User: The target is a lectin from Trametes cubensis, and the binder is a nanobody, each numbered sequentially along its chain.

Target: MSGRFVVVNNSSAPVYAFVSKYSYAQGSDAWYSIPAGAADVWARDNWELIAFTIGDDNRAGVYVKVNKTVIYNSISDLVIVN

Starting nanobody: QVQLVESGGGLVQAGGSLRLSCAVSGRTDDILLFGWFRQAPGKEREFVAGILSNGAYSYVADSAKGRFTISRDNAKNSVYLQMDSLKPEDTALYYCAASETLGRIVNRPASEFDYWGQGTQVTVSS

Structure prediction before any mutation:
């Protein structure tokens, strides 16, 4: 089975998340809004770039091994956990 | 088919503690989220806590924050609700729930969970 990423929005406002699809051509690399206190899941096979935005200048990103959970606390506070 | 069985309920005095357990069995590979709910007589089922199936993130409702802790033990296929500093208003039938989808975690509606246990009674006396 392919692996996955979970992204959790642990902030008080919506955030847009992007997960690249270099490892999984059938995946989506669109920006998705994640409401405050919500999470979403992406199917991927390997390392991917994960980016966040709350506006044009407020962006952050990480390069993450598959099967990790990325917790968004703010543009300056991203936590990668198993 | 996923089955959830709660245990650990009982009668306890105010200020006391209980640990609820939810044994999870069946086809569990697709479960992404677990939750605890409670229902007092004459009231609607109320969200208490939620946890990702991998244990990486959890949330406890404001009414129980600082007093209750949700945790996950993958090795034992169990979800726990540690309840400390119990109050009479915590008296309710407590339900374990599971979902194959994510989305809202914080205060997730009961209608968004796919599987439910039969509940375990918690009674807190003054």
């Amino acid at each position: 089975m392919s692996g996955r990423f979970v992204v959790v929005n642990n902030s008080s406002a919506p955030v847009y998340a992007f997960v690249s699809k270099y490892s999984y051509a059938q995946g989506s690399d669109a920006w998705y809004s994640i409401p405050a206190g919500a999470a979403d899941v992406w199917a991927r096979d390997n390392w991917e770039l994960i980016a966040f935005t709350i506006g044009d200048d407020n962006r952050a990103g990480v390069y993450v091994k598959v099967n990790k959970t990325v917790i968004y606390n703010s543009i300056s506070d991203l936590v990668i956990v198993n | 088919q996923v089955q959830l069985v709660e245990s650990g309920g009982g009668l306890v005095q105010a200020g006391g503690s209980l640990r609820l357990s939810c044994a999870v069995s069946g086809r569990t590979d697709d479960i992404l989220l677990f939750g605890w709910f409670r229902q007092a007589p004459g009231k609607e089922r109320e969200f208490v806590a939620g946890i990702l199936s991998n244990g990486a993130y959890s949330y406890v409702a404001d009414s129980a924050k600082g007093r209750f802790t949700i945790s996950r033990d993958n090795a034992k296929n169990s979800v726990y609700l540690q309840m400390d500093s119990l109050k009479p208003e915590d008296t309710a039938l407590y339900y374990c729930a599971a979902s194959e989808t994510l989305g809202r975690i914080v205060n997730r509606p009961a209608s968004e969970f796919d599987y439910w246990g039969q509940g375990t009674q918690v009674t807190v006396s003054s």

Expert: Every structure and change in binding described here is predicted, not measured.

User: The binder's Tyr57, in CDR2, rests against the target's Val8 and Asn10 and hydrogen-bonds to Asn10. Explain briefly how Tyr57Phe changes binding.

Expert: It boosts predicted binding, giving the best design so far. Phe57 loses the hydrogen bond but still touches both residues and adds the target's Ile71. A less polar ring probably suits this largely hydrophobic patch.

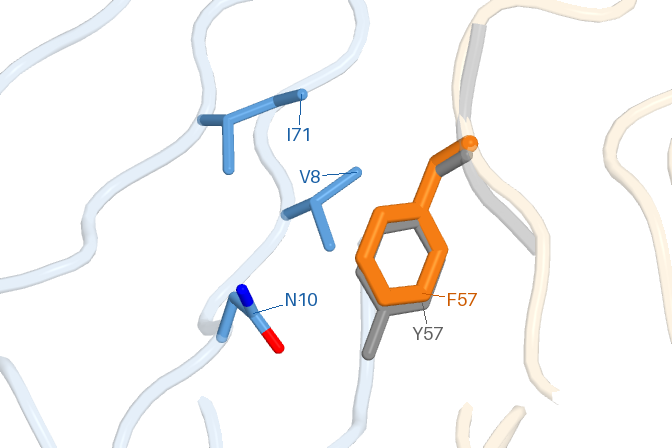
Tyr57Phe is shown with the old side chain gray, the new one orange, and the target's Val8, Asn10 and Ile71 blue. Here and below, any dashes link polar atoms that lie close in one sampled model; the text counts only contacts that most of the models share.

User: In CDR3, the binder's Val106 lies against the target's Gly37, and their backbones hydrogen-bond. Is binding preserved with Val106Ser?

Expert: No, predicted binding is reduced, so Val106 stays. Serine keeps the backbone bond but loses the packing, probably because it offers too little nonpolar surface.

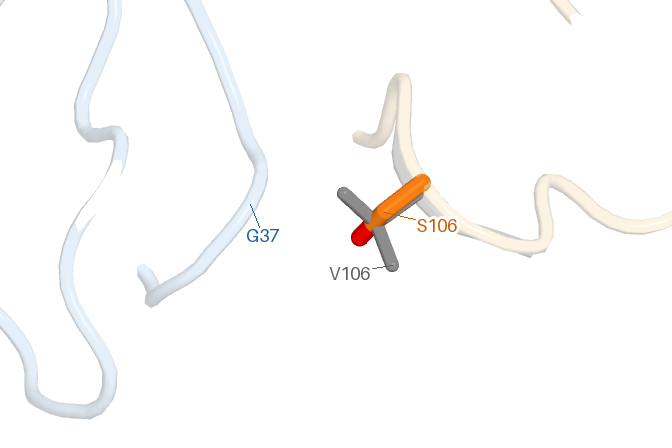
Val106Ser is shown beside the target's Gly37.

User: The binder's Gly103, in CDR3, shares a backbone hydrogen bond with the target's Ala39. Will Gly103Met make the binder engage more or less strongly?

Expert: Far less strongly, by prediction, and the swap is dropped. No reliable bound arrangement emerges. A side chain may be hard to accommodate where the two backbones meet.

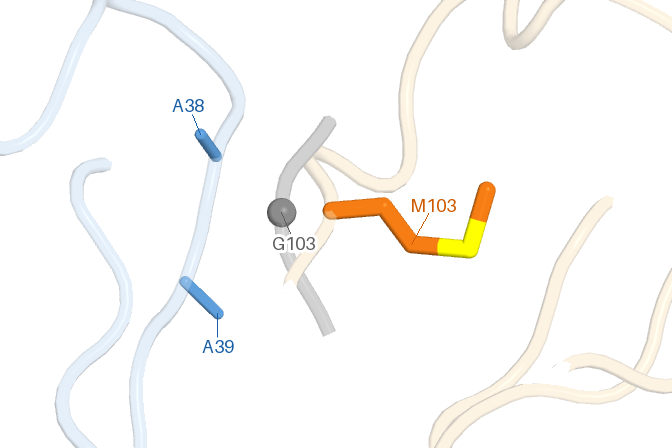
Gly103Met is overlaid on the earlier pose, near the target's Ala38 and Ala39.

User: The binder's Phe57 touches the target's Val8, Asn10 and Ile71. A colleague asks how Phe57Leu compares with the best design so far. Your opinion?

Expert: It is expected to bind far more poorly, so Phe57 stays. The binder cannot be placed with confidence. Leucine is hydrophobic too, which suggests the patch needs a broad aromatic ring.

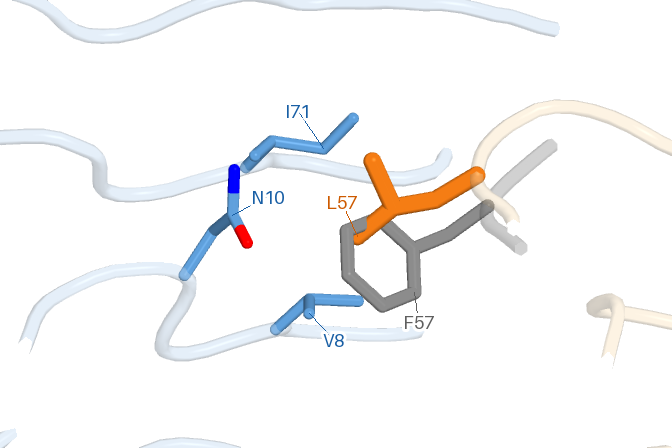
Phe57Leu is shown with the target's Val8, Asn10 and Ile71.

User: In CDR3, Leu102 touches the target's Val6, Ala39 and Asp40, while Ile105 touches Ala39 and bonds backbone to backbone with Gly37. Do Leu102Met and Ile105Leu together weaken or strengthen the grip?

Expert: They greatly weaken the modelled grip, and neither is kept. The docking becomes uncertain. Both swaps stay hydrophobic, so shape may matter, but their effects cannot be separated.

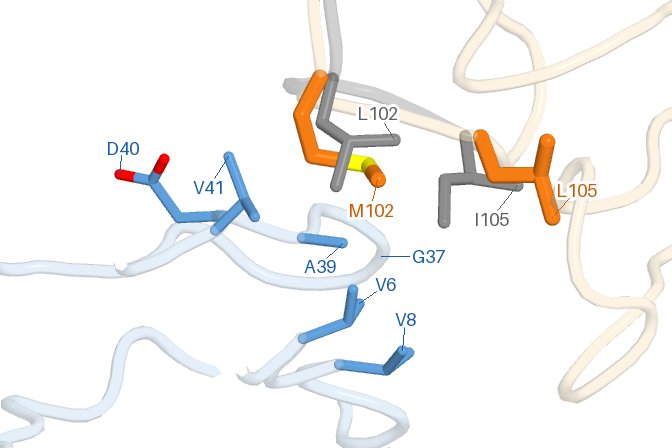
Leu102Met and Ile105Leu are overlaid on the earlier pose, near the target's Val6, Gly37, Ala39 and Asp40.

User: Asn54 in CDR2 hydrogen-bonds to the target's Thr69, and Arg104 in CDR3 grazes its Gly37 and Ala38. Is Asn54Lys with Arg104Gly an improvement or a regression?

Expert: A large predicted regression, so both are dropped. The binder sits differently: Lys54 finds no lasting contact, and Gly104 only brushes the target's Tyr32, Asp40, Val41 and Trp42. The lost hydrogen bond or a looser loop could be responsible.

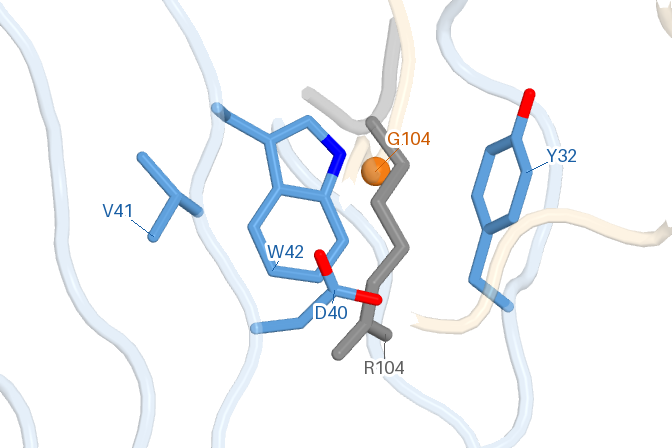
Arg104Gly is shown near the target's Tyr32, Asp40, Val41 and Trp42, with the old binder overlaid on the new pose.

User: This step pairs Phe57Met, at the target's Val8, Asn10 and Ile71, with Leu102Tyr, at its Val6, Ala39 and Asp40. How does binding change?

Expert: Predicted binding erodes sharply, and the pair is discarded. No dependable complex results. Losing one ring or crowding in another might explain it.

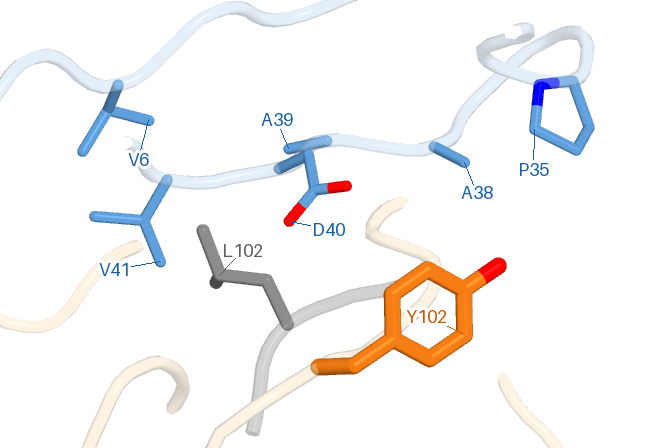
Leu102Tyr is overlaid on the earlier pose, near the target's Val6, Ala39 and Asp40.

User: Phe57Gly changes that same contact with the target's Val8, Asn10 and Ile71, and Arg104Lys changes the light touch on Gly37 and Ala38. Is binding preserved with both?

Expert: No, computed binding is greatly reduced, and neither is retained. The binder's position is unresolved. Ring loss is a plausible cause, though this step does not isolate it.

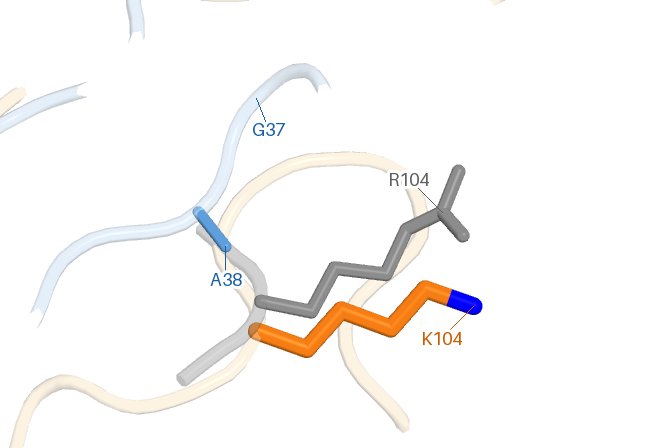
Arg104Lys is shown with the target's Gly37 and Ala38.

User: The binder's Arg104 only skims the target's Gly37 and Ala38. Will Arg104Pro alone make it engage more or less strongly?

Expert: Much less strongly in the prediction, so Arg104 stays. No convincing fit appears. Proline restricts the backbone and may distort the loop between hydrogen-bonding neighbours.

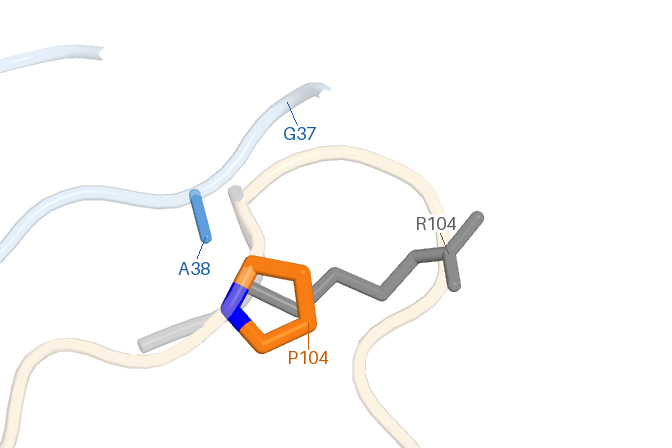
Arg104Pro is overlaid on the earlier pose, beside the target's Gly37 and Ala38.

User: The binder's Ile105 meets the target's Ala39 and bonds to Gly37's backbone. My colleague wonders whether Ile105Gly binds better or worse. What do you think?

Expert: Far worse, as modelled, and it is set aside. Its placement is unreliable. Glycine could still make the backbone bond, so isoleucine probably supplies packing or steadies the loop.

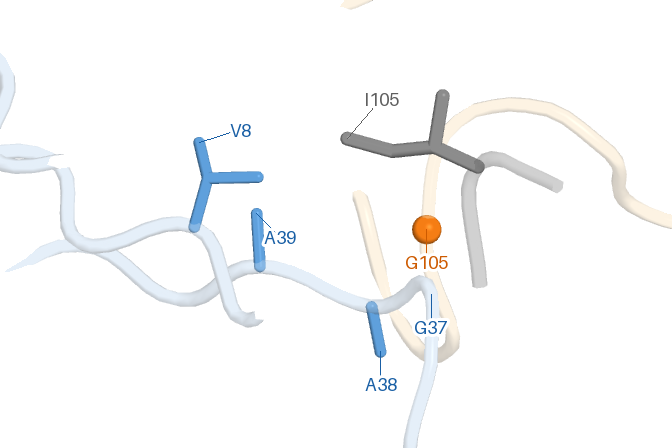
Ile105Gly is overlaid on the earlier pose, near the target's Val8, Gly37 and Ala39.

User: At the binder's backbone link to the target's Ala39, does Gly103Trp weaken or strengthen the grip?

Expert: It severely weakens the predicted grip, so Gly103 remains. There is no trustworthy docking. The bulky ring may obstruct the backbones' close approach.

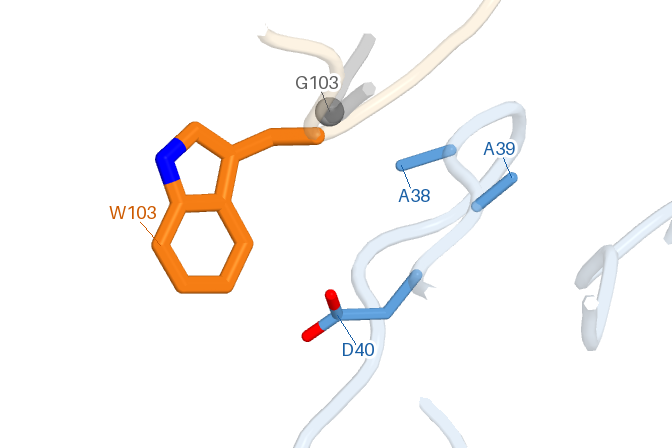
Gly103Trp is overlaid on the earlier pose, near the target's Ala38, Ala39 and Asp40.

User: The binder's Phe57 covers the target's Val8, Asn10 and Ile71. Is Phe57Trp an improvement or a regression?

Expert: A predicted improvement, and it becomes the best design so far. Trp57 keeps those contacts and hydrogen-bonds to Asn10, although the binder's Ile105 loses its packing against the target's Ala39. Tryptophan seems to help by combining an aromatic face with a hydrogen-bond donor.

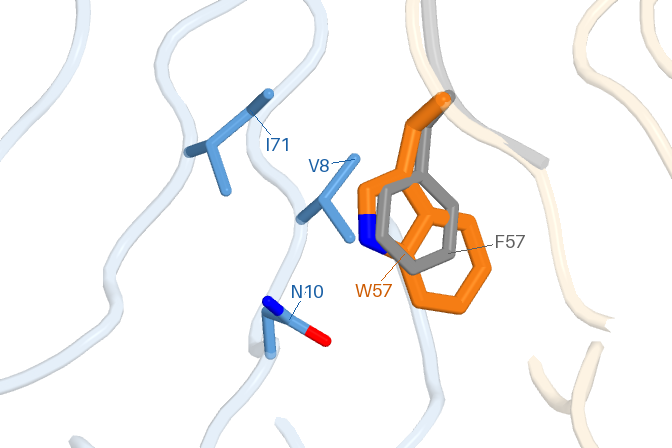
Phe57Trp is shown with the target's Val8, Asn10 and Ile71.

User: Leu52 in CDR2 brushes the target's Val6, Val8 and Thr69, while the binder's Leu102 sits against Val6, Ala39 and Asp40. How do Leu52Gln and Leu102Ile together change binding?

Expert: They badly erode predicted binding, and both leucines stay. The bound geometry is uncertain. Added polarity near the valines or altered branching at 102 could be the cause.

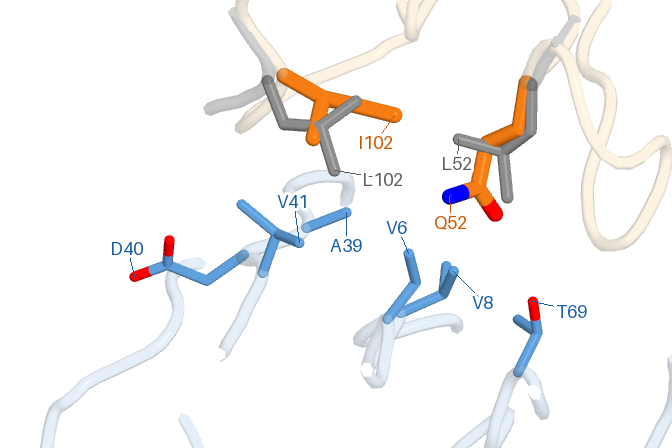
Leu52Gln and Leu102Ile are overlaid on the earlier pose, near the target's Val6, Val8, Ala39 and Thr69.

User: The binder's Trp57 touches the target's Val8, Asn10 and Ile71, bonding to Asn10, and its Val106 touches and bonds to Gly37. Is binding preserved with Trp57Phe plus Val106Lys?

Expert: Preserved and improved, by prediction, making this the best design so far. Phe57 keeps the packing but loses the hydrogen bond. Lys106 keeps both Gly37 interactions and hydrogen-bonds to the target's Asn10. The binder's Ala56 gains contact with the target's Val81, and Ile105 regains Ala39.

Only Lys106 distinguishes this from the earlier Phe57 design, so the gain points to lysine. Its long stem probably packs as serine could not, while its tip reaches a polar partner.

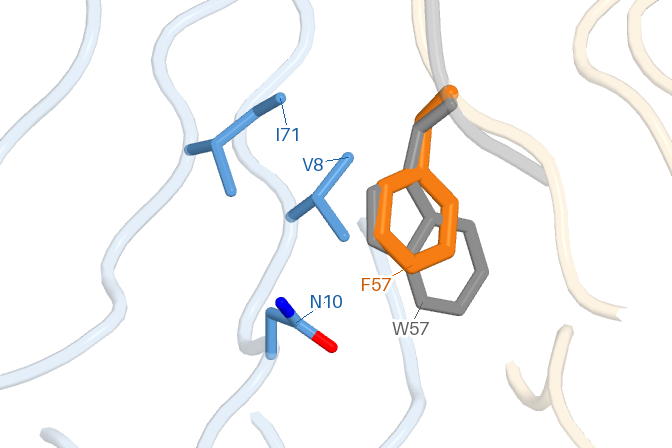
Trp57Phe is shown with the target's Val8, Asn10 and Ile71.

User: The binder's Ile105 now contacts the target's Val8 and Ala39 and bonds to Gly37's backbone. Will Ile105Gln make it engage more or less strongly?

Expert: Far less strongly, as computed, so Ile105 stays. No clear binding mode emerges. A polar amide likely suits those nonpolar neighbours poorly.

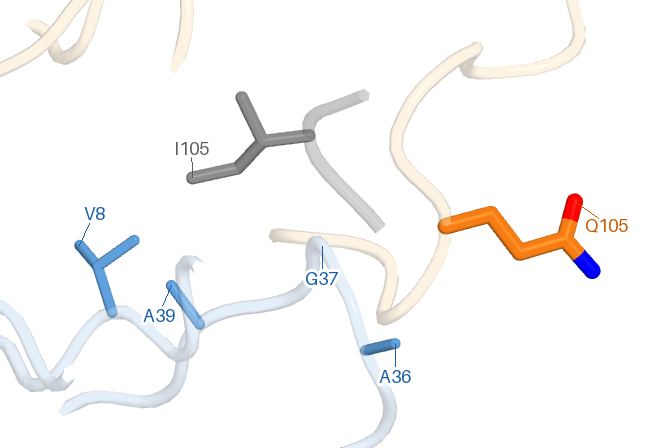
Ile105Gln is overlaid on the earlier pose, near the target's Val8, Gly37 and Ala39.

User: The binder's Leu102 touches the target's Val6, Ala39 and Asp40, and its Gly103 bonds to Ala39. My colleague asks how Leu102Phe with Gly103Pro fares. Your view?

Expert: It is predicted to bind far more poorly and is dropped. The complex is poorly defined. Proline lacks a backbone NH and phenylalanine adds bulk, so either could disturb the fit.

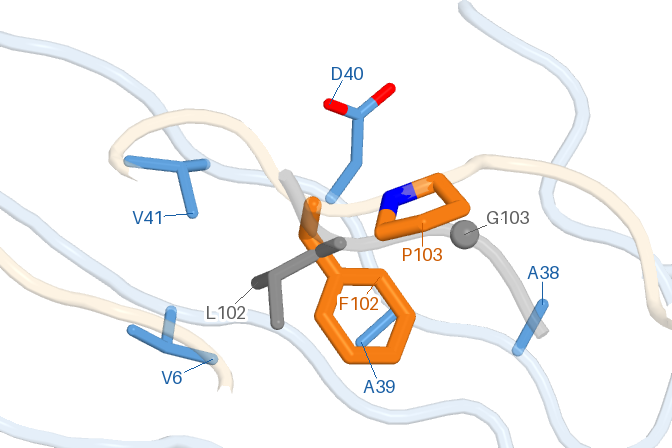
Leu102Phe and Gly103Pro are shown with the target's Val6, Ala39 and Asp40.

User: Does Gly103Glu, at that same backbone bond to the target's Ala39, weaken or strengthen the grip?

Expert: It greatly weakens the expected grip and is not kept. The binder has no assured placement. As with the uncharged replacements, simply losing glycine may be the trouble.

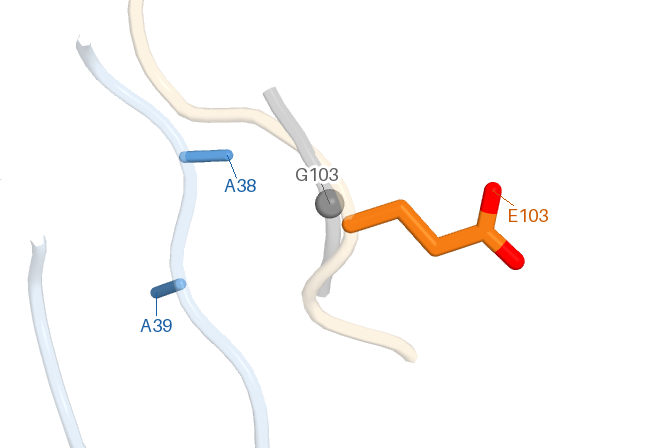
Gly103Glu is shown with the target's Ala38 and Ala39.

User: And is Gly103Phe, again at the bond to the target's Ala39, an improvement or a regression?

Expert: A large predicted regression, so glycine stays. Phe103 keeps the backbone bond and adds contact with the target's Pro35 and Ala38, so the contacts do not explain the loss. The loop may need glycine's conformational freedom.

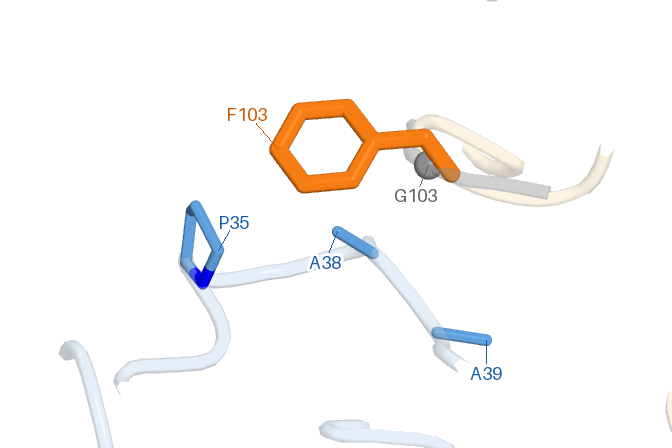
Gly103Phe is shown with the target's Pro35, Ala38 and Ala39.

User: In CDR2, Leu52 grazes the target's Val6, Val8 and Thr69, and Ala56 rests on its Thr69 and Val81. How do Leu52Ile and Ala56Val together change binding?

Expert: They sharply erode modelled binding, and neither is kept. Ile52 lightly touches the target's Val6, Val8 and Ala39, and Val56 keeps alanine's partners, but the binder's Lys106 loses its bond to Asn10. Branching near the backbone may shift the fit, though neither swap can be singled out.

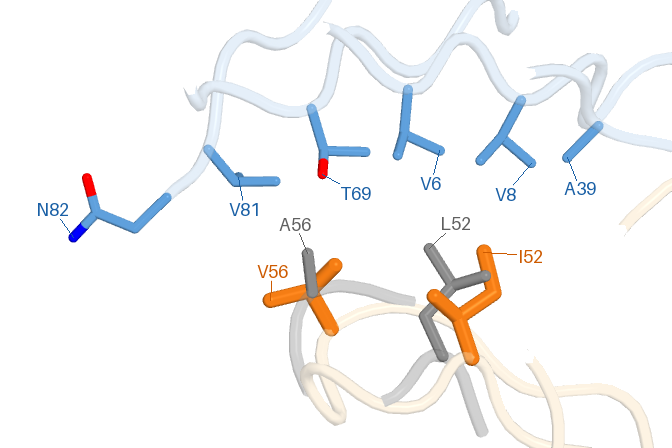
Leu52Ile and Ala56Val are shown with the target's Val6, Val8, Ala39, Thr69 and Val81.

User: Which design is best overall?

Expert: The one carrying Tyr57Phe and Val106Lys, which has a confidently modelled interface and is predicted to bind far better than the start: QVQLVESGGGLVQAGGSLRLSCAVSGRTDDILLFGWFRQAPGKEREFVAGILSNGAFSYVADSAKGRFTISRDNAKNSVYLQMDSLKPEDTALYYCAASETLGRIKNRPASEFDYWGQGTQVTVSS

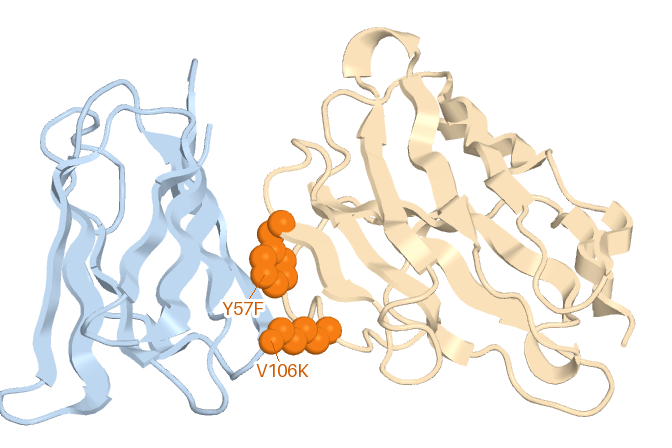
The whole final complex is shown with the target pale blue, the binder pale orange, and the Tyr57Phe and Val106Lys side chains as orange spheres.

User: What does this target want from a binder?

Expert: The predictions favor a CDR3 whose backbone pairs with the target's strand at Gly37 and Ala39. That goes with glycine at binder position 103, flanked by hydrophobic Leu102 and Ile105. At 106 they favor lysine, which both packs against the target's Gly37 and reaches its Asn10.

In CDR2, they favor phenylalanine or tryptophan at 57, over the target's Val8, Asn10 and Ile71. The binder's Asn54 bonds to the target's Thr69, and its small Ala56 meets Thr69 and Val81, although these two, like Leu52 and Leu102, change only in paired swaps.

The predictions argue against any side chain at 103, proline at 104, glycine or glutamine at 105, serine at 106 and a nonaromatic residue at 57. Even mild hydrophobic swaps, made in pairs, fare badly, which suggests that this surface selects for shape as well as hydrophobicity.